Designing a nanobody against the ParE toxin

The target is ParE, the toxin of a type II toxin-antitoxin system from Bacillota, or possibly one domain of it. The site is a mostly helical surface with an adjoining strand.

Target sequence: MAYNLIITDRADEMIDEKVNYLLIKFKNQQAASHLLNGISVLYDRMEDNPFQFPDSKDPYLLKRGYKEAYISDMDYKMVFRIDGDDLYVVGLFHDLEDYASKVME

Starting nanobody: QVQLVESGGGLVQPGGSLRLSCAASGFLSTLYTMNWYRQVPGQGLEWVTSIDYLNTATYADSVKGRFTVSRDNPKSTVSLQMNSLKPEDTGVYYCMARHVLRGEIQHWGQGTQVTVSS

Predicted structure:
């Protein structure tokens, strides 16, 4: 296995929050399912070839080697970086969020 | 580091009822499928029921119509209502949580004994 995919506790928390926001606030089961399926697909693609994904658009995160993987047909992206054999997913963000500050927290 | 703890087991006569509970020792993400398994004496581990993050429940044929699973995500708990119990339901009942996105992430409880006997 080329990379060990590690989902940080903070990223897990963000994913839980985003999915439940769709389920409970928007009462949109289909959107929640699409988000989960999209994340699962991104996890598989990251493990297979993480270099297919662009570097972060944020200049600060770019300097620190972060990459961004976008969820198809949704306004969400995952932020991750590679460290040796490890691949750390550090968050799930809506396109409108100030994600750079939250990644650096 | 999350631990699952089952409770509610005991001795009951045939035809009786029991309600099992499974609680997480801390916060557990809602994005787990929650499962009940049982270890019947002289047999392997048997799947009993599952309830997913959408509250969709499925049941083994041997318990359909008699058992009902439910979950309460705010309390991080799952319950198993067991009605019309039979001697063949005797066993150790385990709660298991499987992560929806990373199915290799599983948490198991230590089990609670259910004995159905005259």
């Amino acid at each position: 296995m080329a990379y060990n995919l590690i989902i940080t506790d903070r990223a897990d928390e963000m994913i839980d929050e985003k999915v439940n926001y769709l389920l409970i606030k928007f009462k949109n089961q289909q959107a929640a399912s699409h988000l989960l399926n999209g994340i699962s697909v991104l996890y598989d693609r990251m493990e297979d070839n993480p270099f297919q994904f662009p570097d972060s658009k944020d200049p600060y995160l770019l300097k620190r080697g972060y990459k961004e993987a976008y969820i198809s047909d949704m306004d969400y992206k995952m932020v991750f970086r590679i460290d040796g054999d490890d691949l750390y997913v550090v968050g799930l963000f809506h396109d409108l969020e100030d994600y750079a500050s939250k990644v650096m927290e | 580091q999350v631990q699952l703890v089952e409770s509610g087991g005991g001795l009951v006569q045939p035809g009786g009822s029991l309600r099992l509970s499974c609680a997480a020792s801390g916060f557990l993400s809602t994005l787990y499928t929650m499962n009940w398994y049982r270890q019947v004496p002289g047999q392997g581990l048997e799947w009993v029921t599952s309830i997913d993050y959408l509250n969709t429940a499925t049941y083994a044929d041997s318990v359909k119509g008699r058992f009902t699973v439910s979950r309460d995500n705010p309390k991080s708990t799952v319950s198993l209502q067991m009605n019309s119990l039979k001697p063949e339901d005797t066993g150790v009942y385990y709660c298991m949580a499987r992560h929806v996105l990373r199915g290799e992430i599983q948490h198991w409880g230590q089990g609670t004994q259910v004995t159905v006997s005259s």

All structures and binding outcomes here are computed predictions, not measurements. Residues are numbered sequentially along each chain, not by an antibody scheme. Mutations are always in the nanobody, whose binding loops are CDR1, CDR2 and CDR3.

1. Q: In the starting design, CDR1's Phe27 grazes target Asp16, and CDR2's Leu54 rests on target Leu23 and Gln29. What comes of Phe27 to Tyr with Leu54 to Ile? A: Predicted affinity is about the same, so the start remains the running best. Ile54 keeps both contacts, while Tyr27 meets target Glu13 and hydrogen-bonds to Asp16. The nanobody's Ser29 loses its own bond to that aspartate, perhaps cancelling any gain.

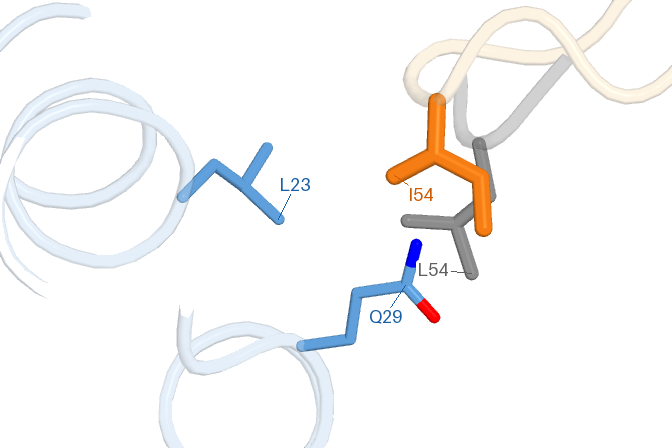
Leu54 to Ile beside target Leu23 and Gln29, with the old side chain gray, the new one orange and target residues blue. Only one of the repeated predictions is pictured each time, with dashes for its possible hydrogen bonds; some don't hold up in repeat predictions, and the text doesn't count them.

2. Q: Leu101 in CDR3 lies against target Leu36, Ile39, Ser40 and Tyr43. How does Leu101 to Tyr fare? A: Predicted affinity falls sharply. Tyrosine touches the same residues, but its bulk or polar hydroxyl may suit this largely hydrophobic patch poorly.

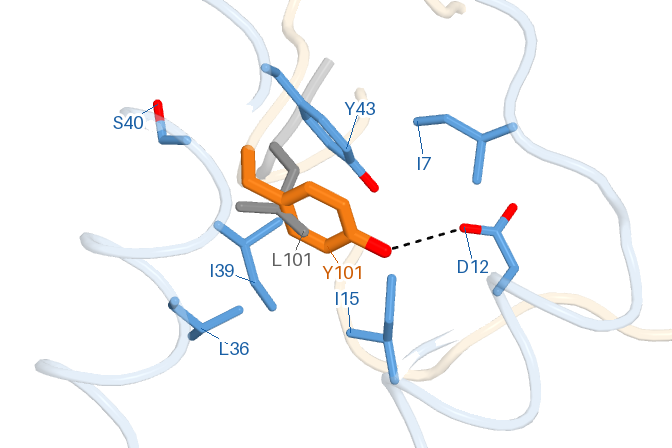
Leu101 to Tyr among target Leu36, Ile39, Ser40 and Tyr43.

3. Q: Val100 in CDR3 only just reaches target Leu36. What does Val100 to Ile do? A: Predicted binding is stronger, and this mutant becomes the running best. Isoleucine settles against that leucine, its extra carbon probably closing a small gap.

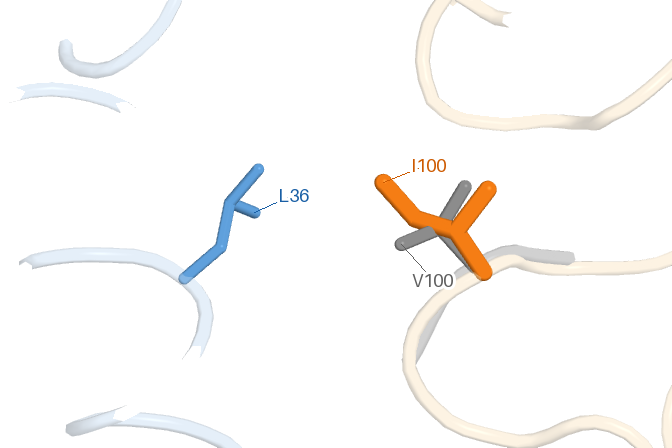
Val100 to Ile next to target Leu36.

4. Q: With Ile100 beside it, Leu101 contacts target Leu36, Ile39 and Tyr43. What does Leu101 to Tyr do here? A: Predicted affinity is much lower. Tyrosine touches target Leu36 and Ser40 but loses Ile39 and Tyr43, again suggesting a poor fit.

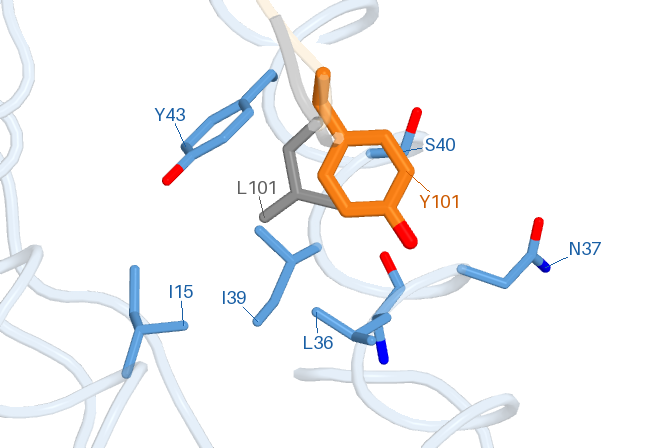
Leu101 to Tyr near target Leu36, Ile39, Ser40 and Tyr43.

5. Q: Leu54 in CDR2 sits on target Leu23 and Gln29. What follows from Leu54 to Phe? A: Predicted binding is far weaker. The ring keeps both partners, but CDR1 contacts shift, with Thr30 losing its hydrogen bond to target Asn20. The larger side chain may nudge the whole nanobody.

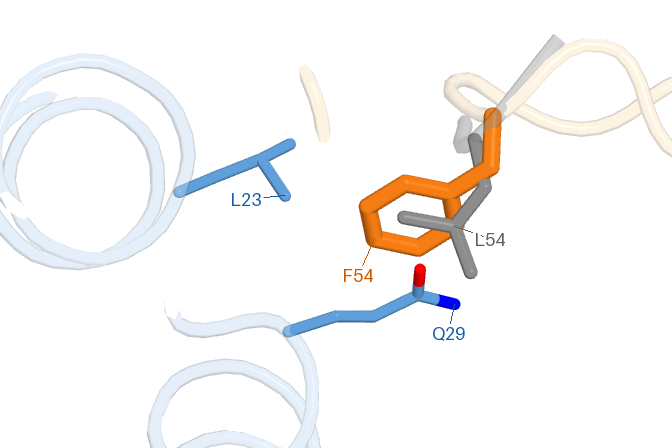
Leu54 to Phe beside target Leu23 and Gln29.

6. Q: Thr30 in CDR1 hydrogen-bonds to target Asp16 and Asn20. What is the effect of Thr30 to Tyr? A: Predicted affinity rises, giving a new running best. Tyrosine keeps the backbone bond to target Asp16 and lies across Val19, Asn20 and Leu23. Covering this helix surface seems to outweigh the lost side-chain hydrogen bonds.

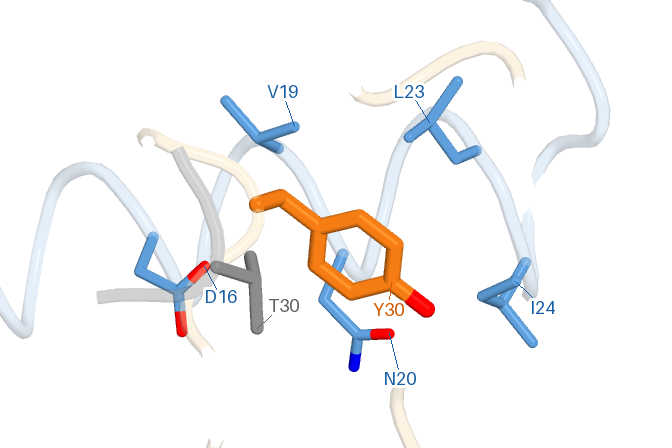
Thr30 to Tyr with target Asp16, Val19, Asn20 and Leu23.

7. Q: His99 in CDR3 touches and hydrogen-bonds to target Asp12. What happens with His99 to Leu? A: Predicted affinity falls steeply. Leucine makes no lasting contact, and its inability to hydrogen-bond to the carboxylate is a likely cause.

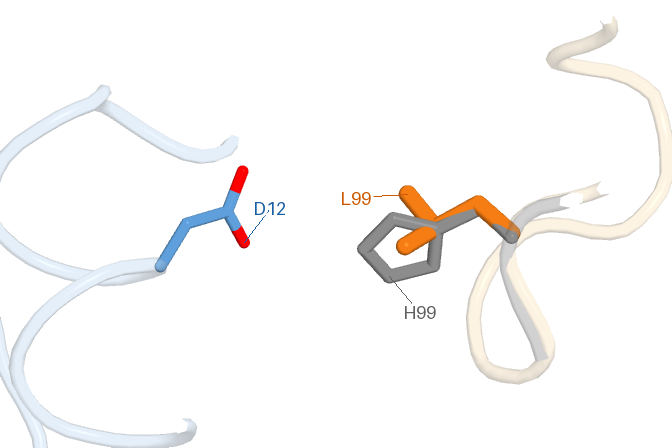
His99 to Leu near target Asp12.

8. Q: Leu28 in CDR1 has no stable contact with the target. How does Leu28 to Ser turn out? A: Predicted binding is weaker. Serine touches target Asp16 and the nanobody's Tyr30 gains interactions, so the contacts do not explain the decline.

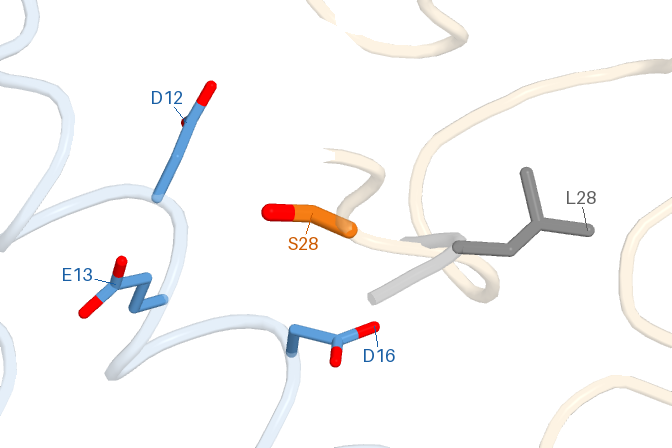
Leu28 to Ser near target Asp12, Glu13 and Asp16, with the old binder overlaid on the new pose.

9. Q: Tyr30 spans target Asp16, Val19, Asn20 and Leu23, while His99 bonds to target Asp12. What about Tyr30 to Val with His99 to Lys? A: This mutant's predicted affinity is far lower. Lysine forms salt bridges with target Asp12 and Asp16, but valine hardly reaches the helix. Lost packing may outweigh the charge pairing, though the two effects cannot be separated.

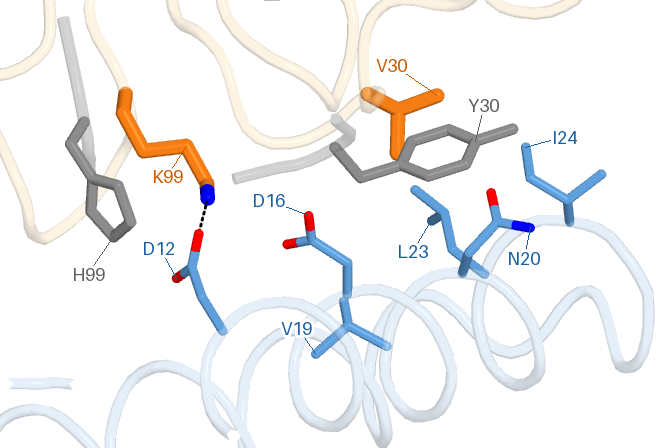
Tyr30 to Val and His99 to Lys with target Asp12, Asp16, Asn20 and Leu23.

10. Q: Ser29 in CDR1 hydrogen-bonds to target Asp16, and Tyr53 in CDR2 covers target Val19, Leu23 and Leu36. What do Ser29 to Arg and Tyr53 to Gln do together? A: Predicted affinity falls. Arginine forms a salt bridge with target Asp16 and a hydrogen bond with Asn20, while glutamine only brushes target Leu36. The new polar contacts may not repay the loss of the ring.

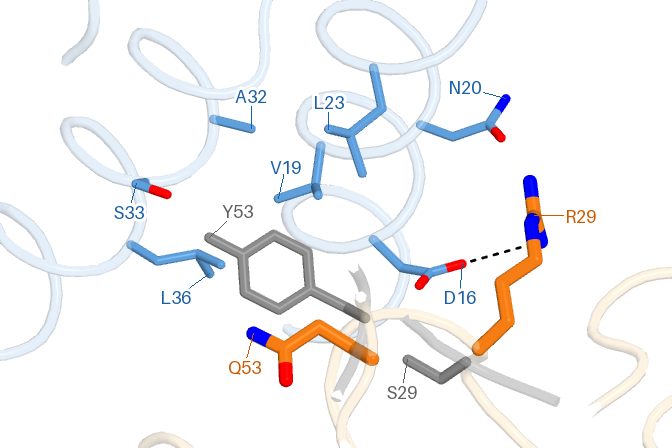
Ser29 to Arg and Tyr53 to Gln with target Asp16, Asn20, Leu23 and Leu36.

11. Q: His99 leans on and bonds to target Asp12. Where does His99 to Tyr lead? A: Predicted affinity is lower. Tyrosine preserves both interactions, which may be why it costs less than leucine did. The nanobody's Tyr53 loses target Val19, but the contacts offer no clear cause.

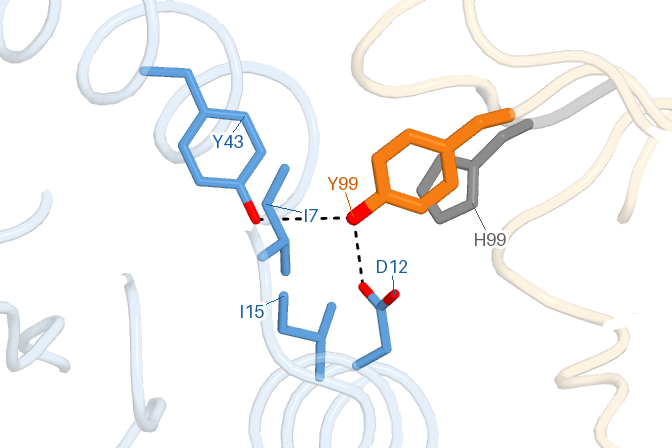
His99 to Tyr near target Ile7, Asp12, Ile15 and Tyr43.

12. Q: In the running best, which now carries Tyr30, Leu54 contacts only target Gln29. How does Leu54 to Phe fare in this setting? A: Predicted binding is much weaker. The ring adds target Leu23 and Ser33, while the nanobody's Tyr30 loses target Val19. As before, bulk here appears to disturb CDR1.

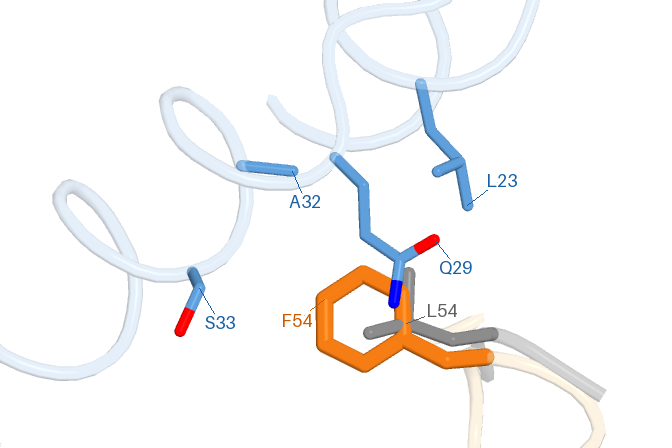
Leu54 to Phe with target Leu23, Gln29, Ala32 and Ser33.

13. Q: Tyr53 covers target Val19, Leu23 and Leu36, while CDR3's Arg102 contacts target Leu5 and Tyr43 and pairs with Glu47. What results from Tyr53 to Asn with Arg102 to Met? A: There is a large fall in predicted affinity. Asparagine scarcely reaches the target, and methionine keeps only target Tyr43, losing the salt bridge and a hydrogen bond to Leu5's backbone. Either mutation or both could be responsible.

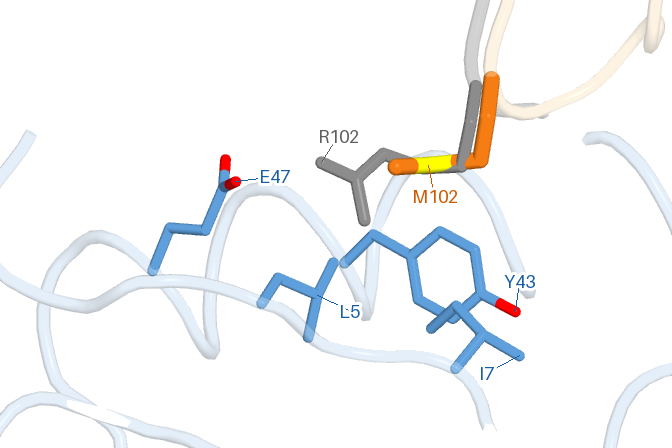
Arg102 to Met with target Leu5, Ile7, Tyr43 and Glu47.

14. Q: His99 bonds to target Asp12, and Leu101 sits among target Ile15, Leu36, Ile39, Ser40 and Tyr43. What about His99 to Tyr with Leu101 to Phe? A: Predicted affinity is higher, and both mutations enter the running best. Tyr99 keeps the bond and adds target Ile7, Phe101 keeps leucine's partners, and the nanobody's Arg102 trades packing for a salt bridge to target Asp44. Since Tyr99 alone was unfavorable, Phe101 makes the difference in this pairing, perhaps by filling the patch without burying a hydroxyl.

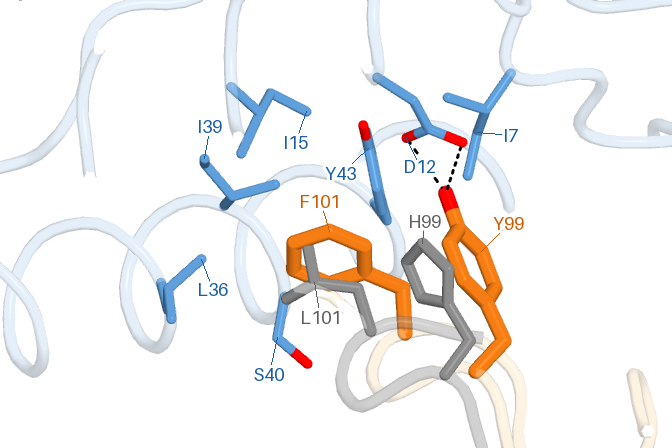
His99 to Tyr and Leu101 to Phe with target Ile7, Asp12, Ile15, Leu36 and Tyr43.

15. Q: Asn55 in CDR2 makes no lasting target contact. What does Asn55 to Glu do? A: Predicted binding is essentially unchanged, and the running best stands. Glutamate finds no partner either, which probably explains the indifference.

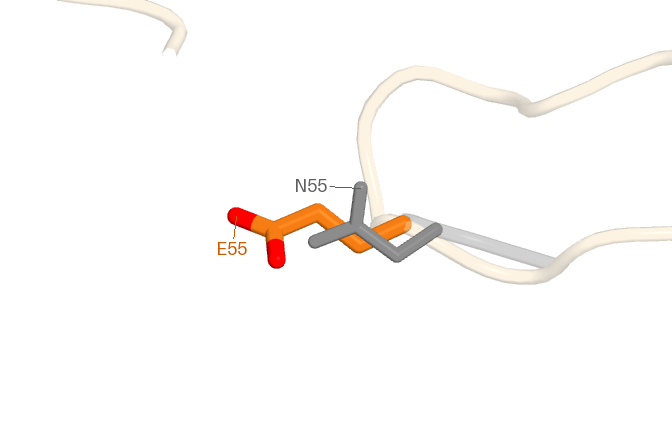
Asn55 to Glu, with no target residue close enough to draw.

16. Q: Tyr99 rests on target Ile7 and hydrogen-bonds to Asp12. What follows from Tyr99 to Leu? A: Predicted binding is far weaker. Leucine merely grazes the aspartate, and the nanobody's Phe101 and Arg102 lose target Ile15 and Asp44, respectively. A hydrogen-bonding ring here may help position CDR3.

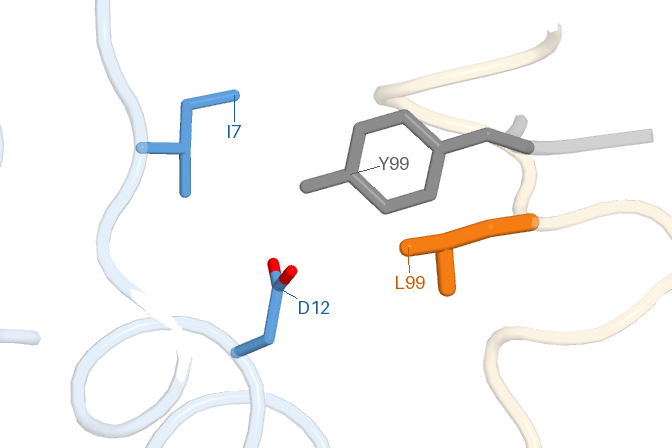
Tyr99 to Leu beside target Ile7 and Asp12.

17. Q: Leu31 in CDR1 touches target Asp12 and Ile15, and Tyr99 engages target Ile7 and Asp12. How do Leu31 to Arg and Tyr99 to Phe fare? A: Predicted affinity falls greatly. The complex cannot be modelled reliably, so the new contacts are unknown. A charge beside target Ile15 and the missing hydroxyl are both plausible causes.

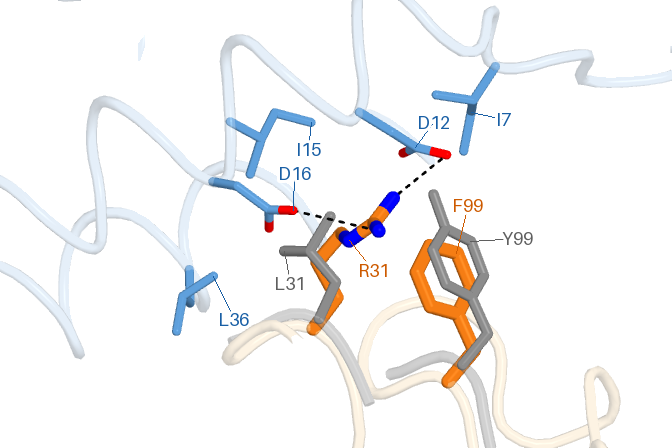
Leu31 to Arg and Tyr99 to Phe with target Ile7, Asp12 and Ile15.

18. Q: Tyr53 lies on target Leu23 and Leu36, and Leu54 on target Leu23 and Gln29. What comes of Tyr53 to Val with Leu54 to Gly? A: Predicted affinity is lower. Valine only skims the two leucines, and glycine offers just a backbone hydrogen bond to target Gln29. Together they probably leave too little hydrophobic contact in CDR2.

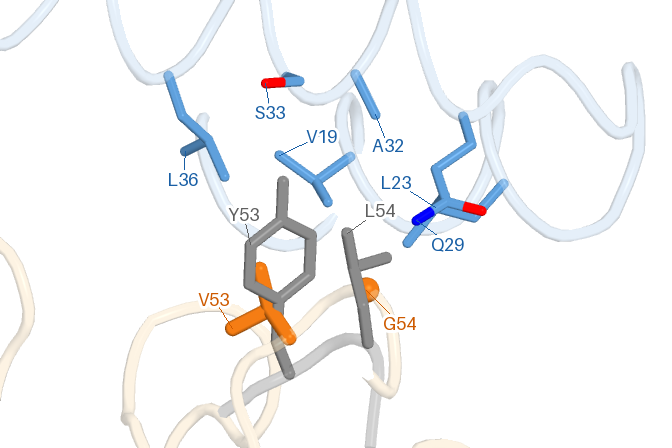
Tyr53 to Val and Leu54 to Gly with target Leu23, Gln29 and Leu36.

19. Q: Ser29 in CDR1 now only brushes target Asp16. What happens with Ser29 to Phe? A: Predicted affinity holds about level, and the mutation is not kept. The ring finds no steady partner. The nanobody's Tyr30 loses its hydrogen bonds while Tyr53 gains one to the backbone of target Ser33, possibly in compensation.

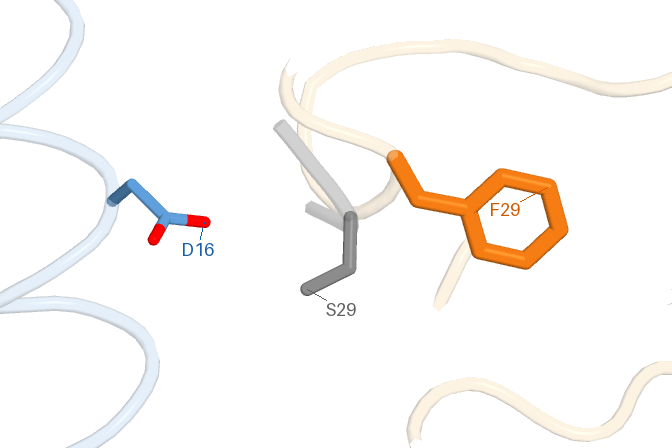
Ser29 to Phe near target Asp16.

The overall best is mutant 14, which carries Thr30 to Tyr, His99 to Tyr, Val100 to Ile and Leu101 to Phe. Its predicted binding is far stronger than that of the start, and its interface is modelled with confidence.

Final nanobody: QVQLVESGGGLVQPGGSLRLSCAASGFLSYLYTMNWYRQVPGQGLEWVTSIDYLNTATYADSVKGRFTVSRDNPKSTVSLQMNSLKPEDTGVYYCMARYIFRGEIQHWGQGTQVTVSS

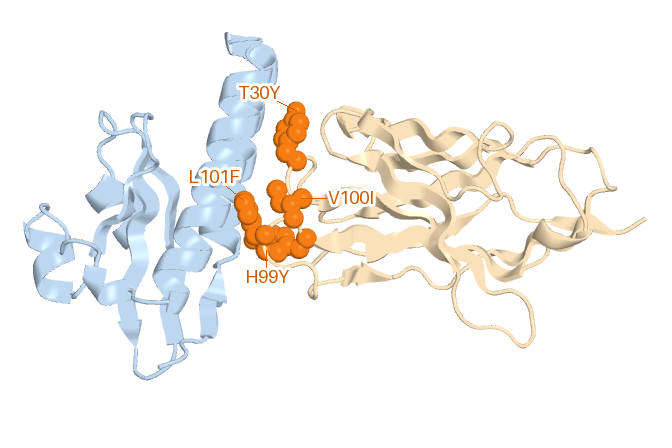
The final complex, with the target pale blue, the nanobody pale orange and side chains that differ from the start as orange spheres.

Against this target, the predictions favor hydrophobic and aromatic coverage of the helices, with polar partners for the nearby acidic residues. In CDR3, that means Ile100 on target Leu36 and Phe101 in the patch around target Ile15, Ile39 and Tyr43. Position 99 favors a ring that can hydrogen-bond to target Asp12, with tyrosine coming out ahead only alongside Phe101. Arg102 supplies salt bridges to target Asp44 and Glu47.

In the other loops, the predictions favor Tyr30 across target Val19, Asn20 and Leu23, leucine at 28 and a medium-sized aliphatic side chain at 54. The nanobody's Leu31, Tyr53 and Arg102 look worth keeping, although they were changed only in double mutants, while positions 29 and 55 appear more tolerant. The predictions argue against tyrosine at 101, phenylalanine at 54, leucine at 99, and giving up aromatic packing in exchange for new salt bridges.